Client: The target is a SiaC family regulatory phosphoprotein domain-containing protein from Bacteroidota.

Target sequence: MESILIEATHSTPAINFNMDGRLMIEGRSLPEDVNKFYKPLIEWIVKLAAESVKMDINLEYLNSASSKKLLELLRIMDANSRIKSLIVNWHYEEGDDDSLEMGQIFEEVLNRAIFHYHEYAEAA

Starting nanobody: EVQLVESGGGLVEAGGSLRLSCVASGLTLSTAALAWFRQVPGQEREFVSHIGKKKGYTYYADSVKGRFTISRDNAKNAMYLQMNELKPDDTAVYYCAAVDDLGIGIRDPDDYDFWGQGTQVTVSS

A model of the two together, with the target as the first chain:
Amino acid sequence: MESILIEATHSTPAINFNMDGRLMIEGRSLPEDVNKFYKPLIEWIVKLAAESVKMDINLEYLNSASSKKLLELLRIMDANSRIKSLIVNWHYEEGDDDSLEMGQIFEEVLNRAIFHYHEYAEAA
Amino acid sequence: EVQLVESGGGLVEAGGSLRLSCVASGLTLSTAALAWFRQVPGQEREFVSHIGKKKGYTYYADSVKGRFTISRDNAKNAMYLQMNELKPDDTAVYYCAAVDDLGIGIRDPDDYDFWGQGTQVTVSS
């Protein structure tokens, strides 16, 4: 099983999924075909063997279809008893209440994932 | 069988306060996400407030922020809505709603499985 590295585009996020459990998704997610973009990520997550997972999420924009796929990724890990520690670092821009709310809703839906919220300064 | 029963509605003058209660049977509210919706005849149900089951994060419609407070009392299997600074525009039937397997659409009535019969709130000017 190999790590996944995908460069960002204007409409799709950067992905850096490491086999050791260090995961990152960053940028904008409004792909034309949401299933096509997320399917290989979901399949990779199903096979992840790491016992400690830390996922950094920093999404400037996340459309409704993408948010459902991201929740699916998180639910798979949340339900995987092999993963002993699941930490989500949710990054959001100062004043972006919609992003903070989305992170909090994900946290409420998941059973045991631990969320840490990281506010960053508004871009000038 | 699951039943949610609202109480505490009534007639109140503008600027007044009411506290709505929702008591459940057949469903343990401590494991459920809870919400209040309201409806004016001829209109769709409007989201008012939500309280989460795990961390208890609360959310409010913009029209009620700062005036309404949602809470729960797990020992009494109940949810409450404290409504302060009431306005005539708050006149509606208020419904409590619950779901044990929440999706991400907390403001969508279709995401809630269990509903009360409603209690009327009337705010006179």
């Amino acid at each position: 099983m190999e790590s996944i590295l995908i460069e960002a585009t204007h409409s799709t996020p950067a992905i850096n999924f490491n086999m050791d459990g260090r995961l990152m998704i960053e940028g904008r997610s409004l792909p034309e075909d949401v299933n096509k973009f997320y399917k290989p990520l979901i399949e990779w997550i199903v096979k992840l063997a790491a016992e400690s997972v830390k996922m950094d999420i920093n999404l400037e924009y996340l459309n409704s279809a993408s948010s459902k796929k991201l929740l699916e990724l998180l639910r798979i890990m949340d339900a995987n008893s092999r993963i002993k520690s699941l930490i989500v670092n949710w990054h959001y821009e100062e004043g972006d209440d919609d992003s903070l709310e989305m992170g909090q809703i994900f946290e409420e839906v998941l059973n045991r994932a631990i969320f840490h919220y990281h506010e960053y300064a508004e871009a000038a | 069988e699951v039943q949610l029963v609202e109480s505490g509605g009534g007639l109140v003058e503008a600027g007044g306060s009411l506290r709505l209660s929702c008591v459940a049977s057949g469903l343990t509210l401590s494991t459920a996400a809870l919400a209040w919706f309201r409806q004016v005849p001829g209109q769709e149900r409007e989201f008012v407030s939500h309280i989460g089951k795990k961390k208890g994060y609360t959310y409010y419609a913009d029209s009620v922020k700062g005036r309404f407070t949602i809470s729960r009392d797990n020992a009494k299997n109940a949810m409450y809505l404290q409504m302060n600074e009431l306005k005539p525009d708050d006149t509606a039937v208020y419904y409590c709603a619950a779901v044990d397997d929440l999706g991400i659409g907390i403001r969508d009535p279709d995401d809630y499985d269990f509903w009360g019969q409603g209690t009327q709130v009337t705010v006179s000017s």

Consultant: Every structure and effect on binding here is a computed prediction, presumably a fair guess, but not a measurement.

Client: Numbering sequentially along each chain, the first round is Y57Q. The binder's Tyr57, in CDR2, rests against target Gln104, Glu107 and Glu108 and hydrogen-bonds to Glu107. What happens?

Consultant: Predicted affinity decreases sharply, so the starting design remains the current lead. Glutamine only grazes target Gln104 and Glu108, and binder Lys55, Gly56 and Tyr59 each lose a contact. The broad ring probably steadies this whole stretch against the target helix.

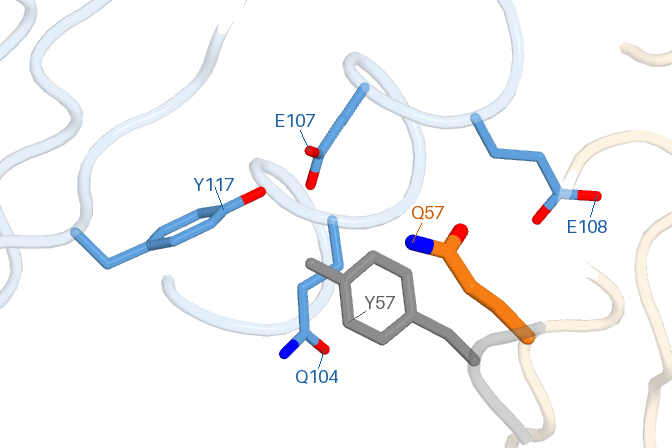
Y57Q beside target Gln104, Glu107, Glu108 and Tyr117, with the old side chain gray, the new orange and target residues blue. Each close-up shows one of several predicted models, with close polar atoms joined by dashes; the description keeps to bonds found in a majority of the models.

Client: What about D101Y? In CDR3, the binder's Asp101 just brushes target Arg75.

Consultant: Predicted binding is essentially unchanged, and the edit is not kept. Tyrosine lies against Arg75 and hydrogen-bonds to it, and the backbone of binder Leu102 bonds to it too. Those gains may merely offset losing a negative charge near arginine.

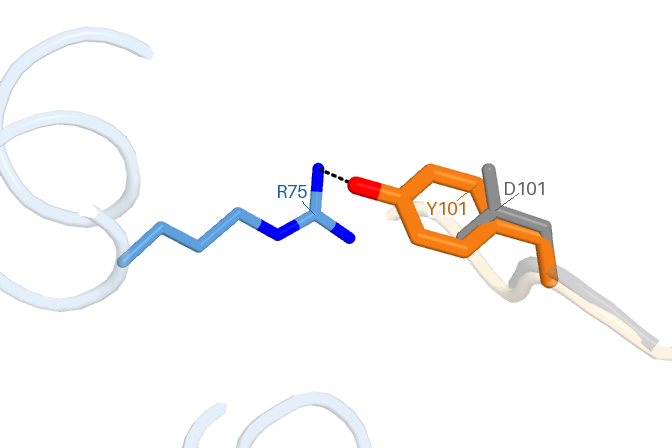
D101Y beside target Arg75.

Client: And K53R? The binder's Lys53 hydrogen-bonds through its backbone to target Glu108.

Consultant: Predicted affinity increases, making this the current lead. Arg53 keeps that bond and adds others to target Asn111 and the backbone of Glu108 and Val109. Its guanidinium group offers several donors, which likely suit the exposed carbonyls at the helix end.

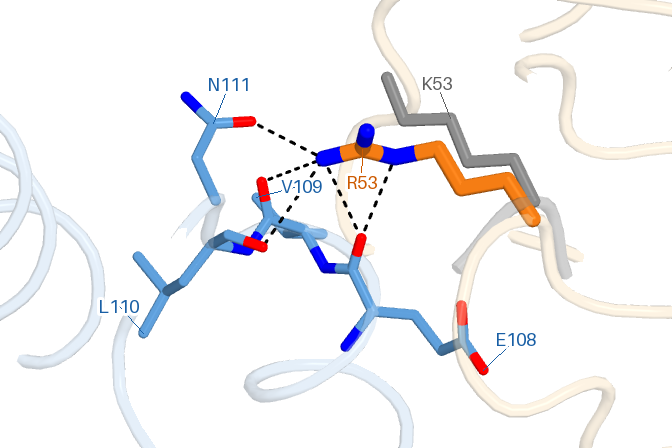
K53R with target Glu108, Val109, Leu110 and Asn111.

Client: G52Y+R53K replaces that arginine along with binder Gly52, which scarcely meets target Glu108. How does it fare?

Consultant: It is far less likely to bind, by the model, and is dropped. No reliable placement on the target emerges. Since lysine at 53 allowed an interface earlier, I suspect the tyrosine lacks room.

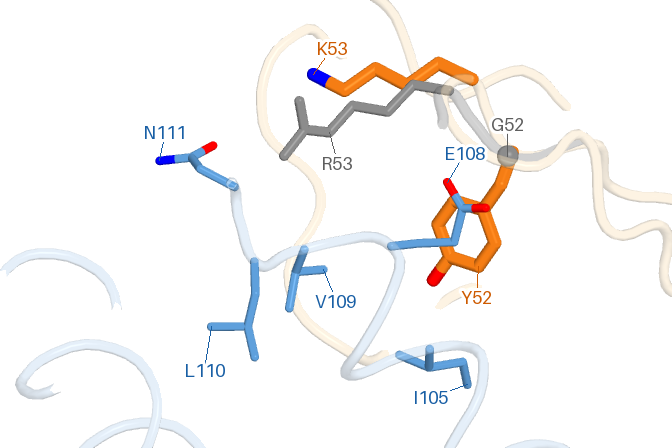
G52Y+R53K with target Ile105, Glu108, Val109 and Asn111.

Client: Next comes A32S+K55V. Binder Ala32 has no lasting target contact. Binder Lys55 leans on target Glu107, forms a salt bridge with it, and bonds through its backbone to Glu108.

Consultant: The pair is predicted to be helpful and joins the current lead. Binder Ser32 makes no steady contact either. Val55 loses the salt bridge but keeps the backbone bond and nestles against both glutamates. A compact branched group may suit their carbon stems, though this round cannot separate the edits.

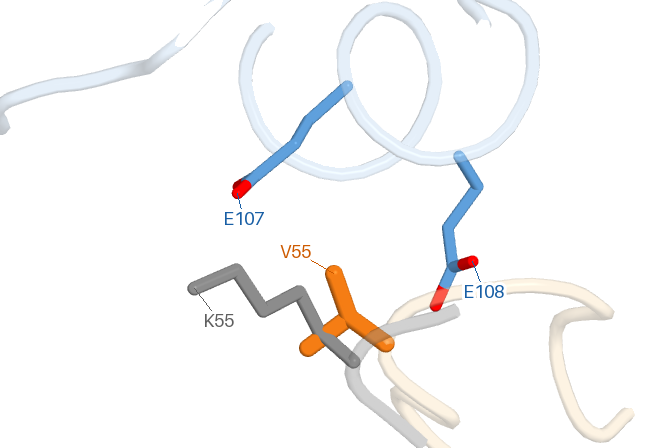
K55V beside target Glu107 and Glu108.

Client: What of V55L+L102I? It changes that valine and binder Leu102, which lightly touches target Arg75 and Val109.

Consultant: Predicted binding is greatly reduced, so neither edit stays. Both new residues keep their predecessors' contacts. Elsewhere, binder Tyr59 loses its hydrogen bond to target Gln104, binder Lys54 shifts from target Glu107 to Glu108, and binder Ile104 gains target Ser67. These small rearrangements don't explain so large a loss.

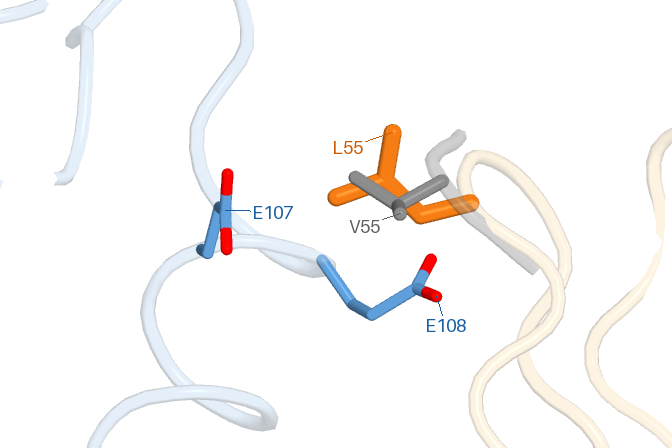
V55L beside target Glu107 and Glu108.

Client: And A33F, in CDR1? The binder's Ala33 makes no consistent contact.

Consultant: This design is more likely to bind, by the model, and becomes the current lead. Phe33 reaches target Glu108 and Val109, plausibly covering surface that alanine leaves open. Meanwhile binder Ile104 trades target Ile105 and Phe106 for Ser64 and Ser67.

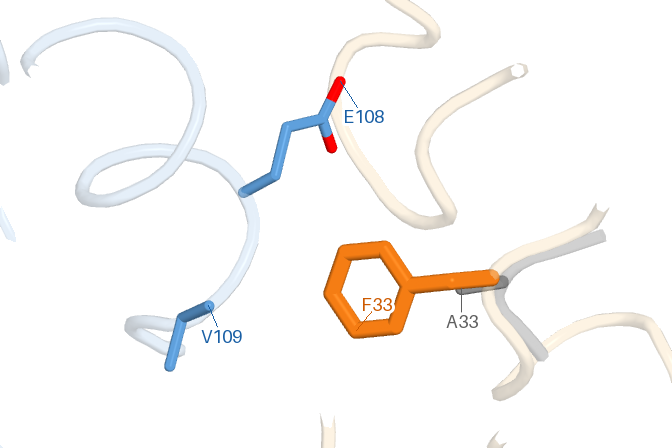
A33F with target Glu108 and Val109.

Client: How about I104V? Binder Ile104 now sits against target Ser64, Ser67, Lys68 and Met102.

Consultant: The edit is predicted to be harmless but brings no gain, so isoleucine stays. Valine holds on to Ser67 and Lys68, suggesting that the extra carbon's reach matters little.

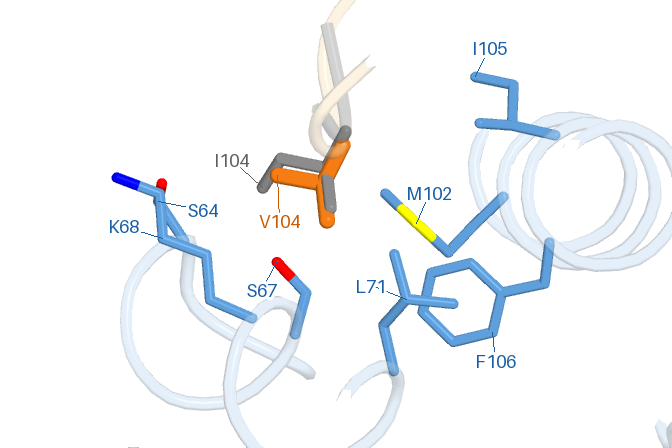
I104V with nearby target residues, including Ser64, Ser67, Lys68 and Met102.

Client: What does G56P do? The backbone of binder Gly56 hydrogen-bonds to target Glu108.

Consultant: It decreases predicted affinity steeply and is discarded. Proline only skims Glu108. It has no amide hydrogen to donate, and its ring may also distort the CDR2 turn.

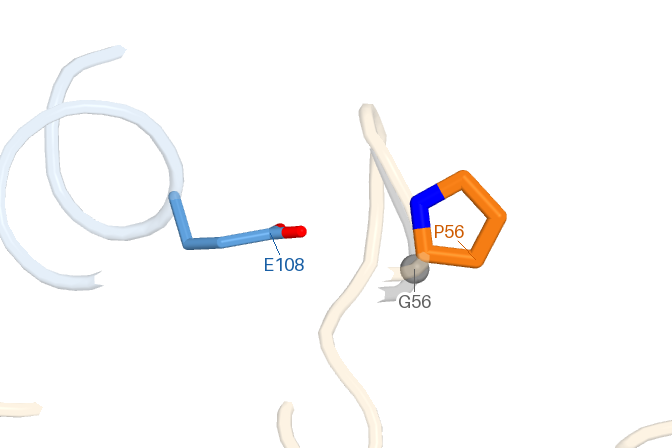
G56P beside target Glu108.

Client: And G52I, at the binder glycine that sits at the edge of contact with target Glu108?

Consultant: That is predicted to be very harmful, so glycine stays. As with tyrosine there, no dependable binding arrangement appears. This edit comes alone, strengthening the inference that bulk at 52 keeps CDR2 from settling onto the helix.

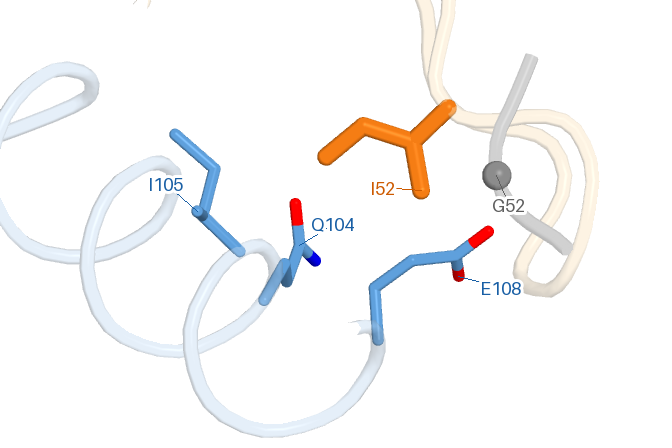
G52I with target Gln104, Ile105 and Glu108.

Client: R53K+V55K restores two binder lysines. Arg53 bonds to target Glu108, Val109 and Asn111, while Val55 lies on target Glu107 and Glu108. What follows?

Consultant: Predicted binding is reduced, and the current lead stands. The salt bridge to Glu107 returns, but arginine's extra hydrogen bonds and valine's packing against Glu108 vanish. That fits the earlier benefit of K53R alone, although position 55's share is uncertain.

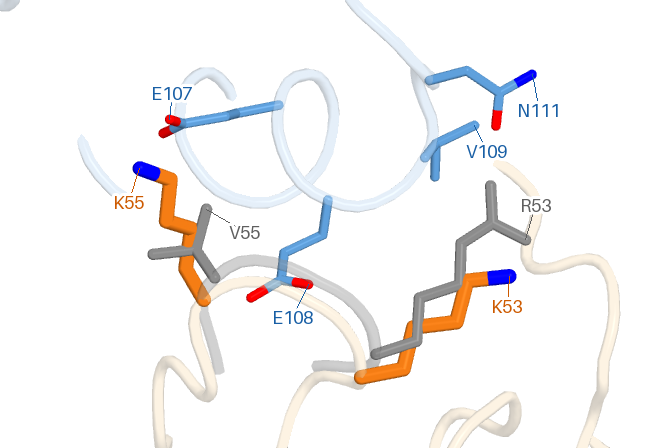
R53K+V55K with target Glu107, Glu108, Val109 and Asn111.

Client: What about L102R? In the current lead, binder Leu102 rests on target Val109.

Consultant: By the model, this version is less likely to bind, so leucine remains. Arginine leaves Val109 and hardly touches target Arg75, while binder Arg53 loses its bond to target Asn111. Swapping a nonpolar contact for a positive charge near another arginine is the probable cost.

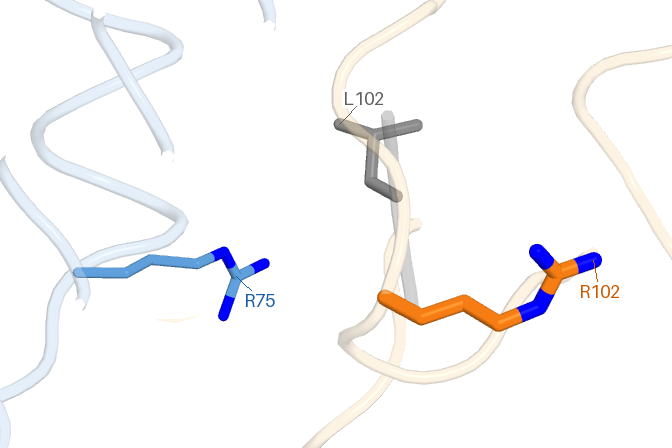
L102R near target Arg75, with the old binder laid onto the new pose.

Client: Then S32H+F33S? Binder Ser32 has no stable partner, and Phe33 covers target Glu108 and Val109.

Consultant: Predicted affinity decreases, and the pair is set aside. Neither new residue holds a target contact. Binder Leu102 also loses target Val109, and binder Ile104 loses target Ser67. The ring may help position CDR3, though histidine could contribute to the loss.

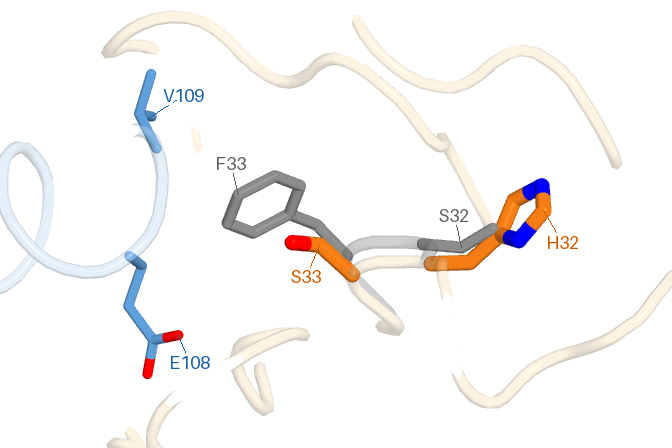
S32H+F33S with target Glu108 and Val109.

Client: How does V55G do? Binder Val55 contacts both target glutamates, 107 and 108, with a backbone bond to the latter.

Consultant: Predicted binding is strongly reduced, so valine is retained. Glycine makes only glancing contact with Glu108, although binder Lys54 now leans on that residue. Removing the side chain probably sacrifices packing and loosens the turn.

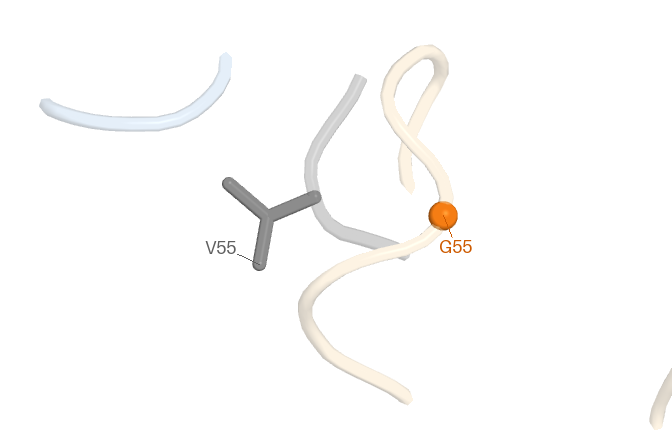
V55G, with the old binder laid onto the new pose and no target residue close enough to draw.

Client: And G56Y, at the binder glycine whose backbone bonds to target Glu108?

Consultant: It is predicted to be harmful, though less so than proline, and is not adopted. The backbone bond survives and binder Lys54 gains packing against Glu108, so contacts don't explain the decline. Perhaps the turn prefers backbone angles that glycine adopts most easily.

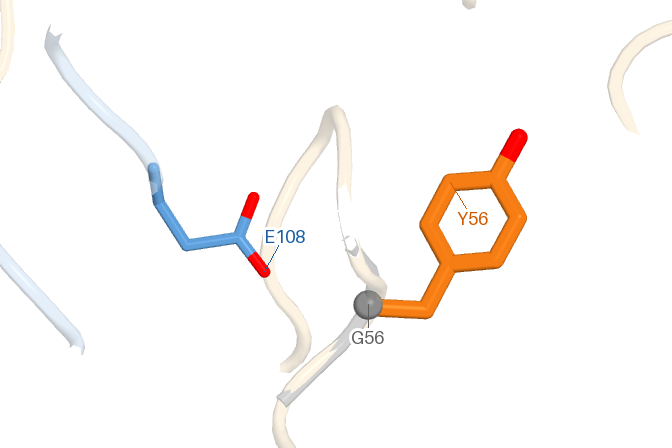
G56Y beside target Glu108.

Client: What happens with L102M+R107A? Binder Leu102 touches target Val109, and binder Arg107 forms a salt bridge with target Glu101.

Consultant: Together they decrease predicted affinity, and both are left out. Met102 exchanges the Val109 contact for a backbone bond to target Arg75, and Ala107 finds no steady partner. Binder Tyr59 and Ile104 pick up target Ile105 and Phe106, respectively, apparently without making up for the lost packing and charge pair. Either edit could be responsible.

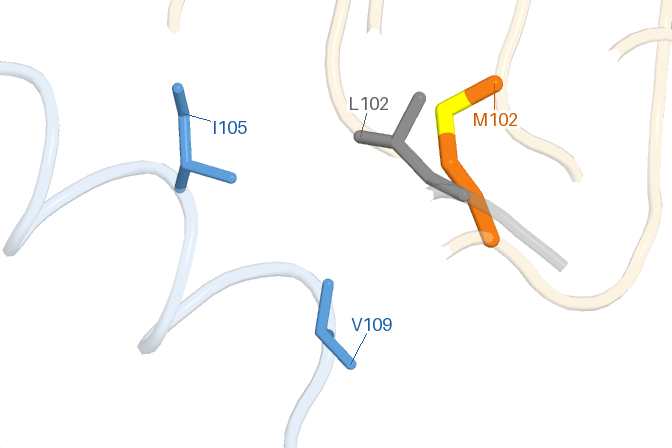
L102M with target Ile105 and Val109.

Client: Which design comes out best overall?

Consultant: The one carrying A32S+A33F+K53R+K55V. Its predicted binding is greatly improved over the start, and its interface is modelled with confidence.

Final sequence: EVQLVESGGGLVEAGGSLRLSCVASGLTLSTSFLAWFRQVPGQEREFVSHIGRKVGYTYYADSVKGRFTISRDNAKNAMYLQMNELKPDDTAVYYCAAVDDLGIGIRDPDDYDFWGQGTQVTVSS

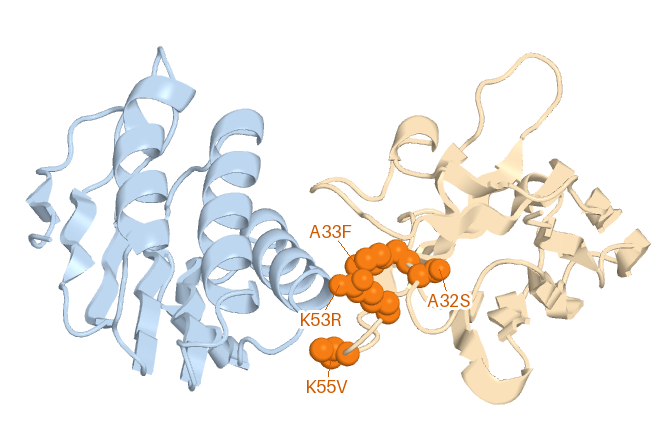
The final complex, with the target pale blue, the binder pale orange and side chains that differ from the start as orange spheres.

Client: So what does this target want from a binder?

Consultant: The predictions favor a CDR2 turn fitted closely around target Glu108, which takes backbone hydrogen bonds from binder residues 53 through 57. On the binder, they prefer glycine at 52 and 56, arginine at 53 to reach the helix end, compact valine at 55, and tyrosine at 57 lying along the helix.

Around that core, they favor an aromatic ring at binder position 33 and leucine at 102, both against target Val109. Binder Arg107 is probably worth keeping opposite target Glu101, though it is never changed alone. Binder positions 101 and 104 look more forgiving, accepting tyrosine and valine respectively.

They argue against bulk at binder position 52, proline or tyrosine at 56, glycine at 55, arginine at 102, and giving up the ring at 33 or 57. Extra contacts alone do not ensure better predicted binding, and preserving the shape of the CDR2 turn appears to matter most.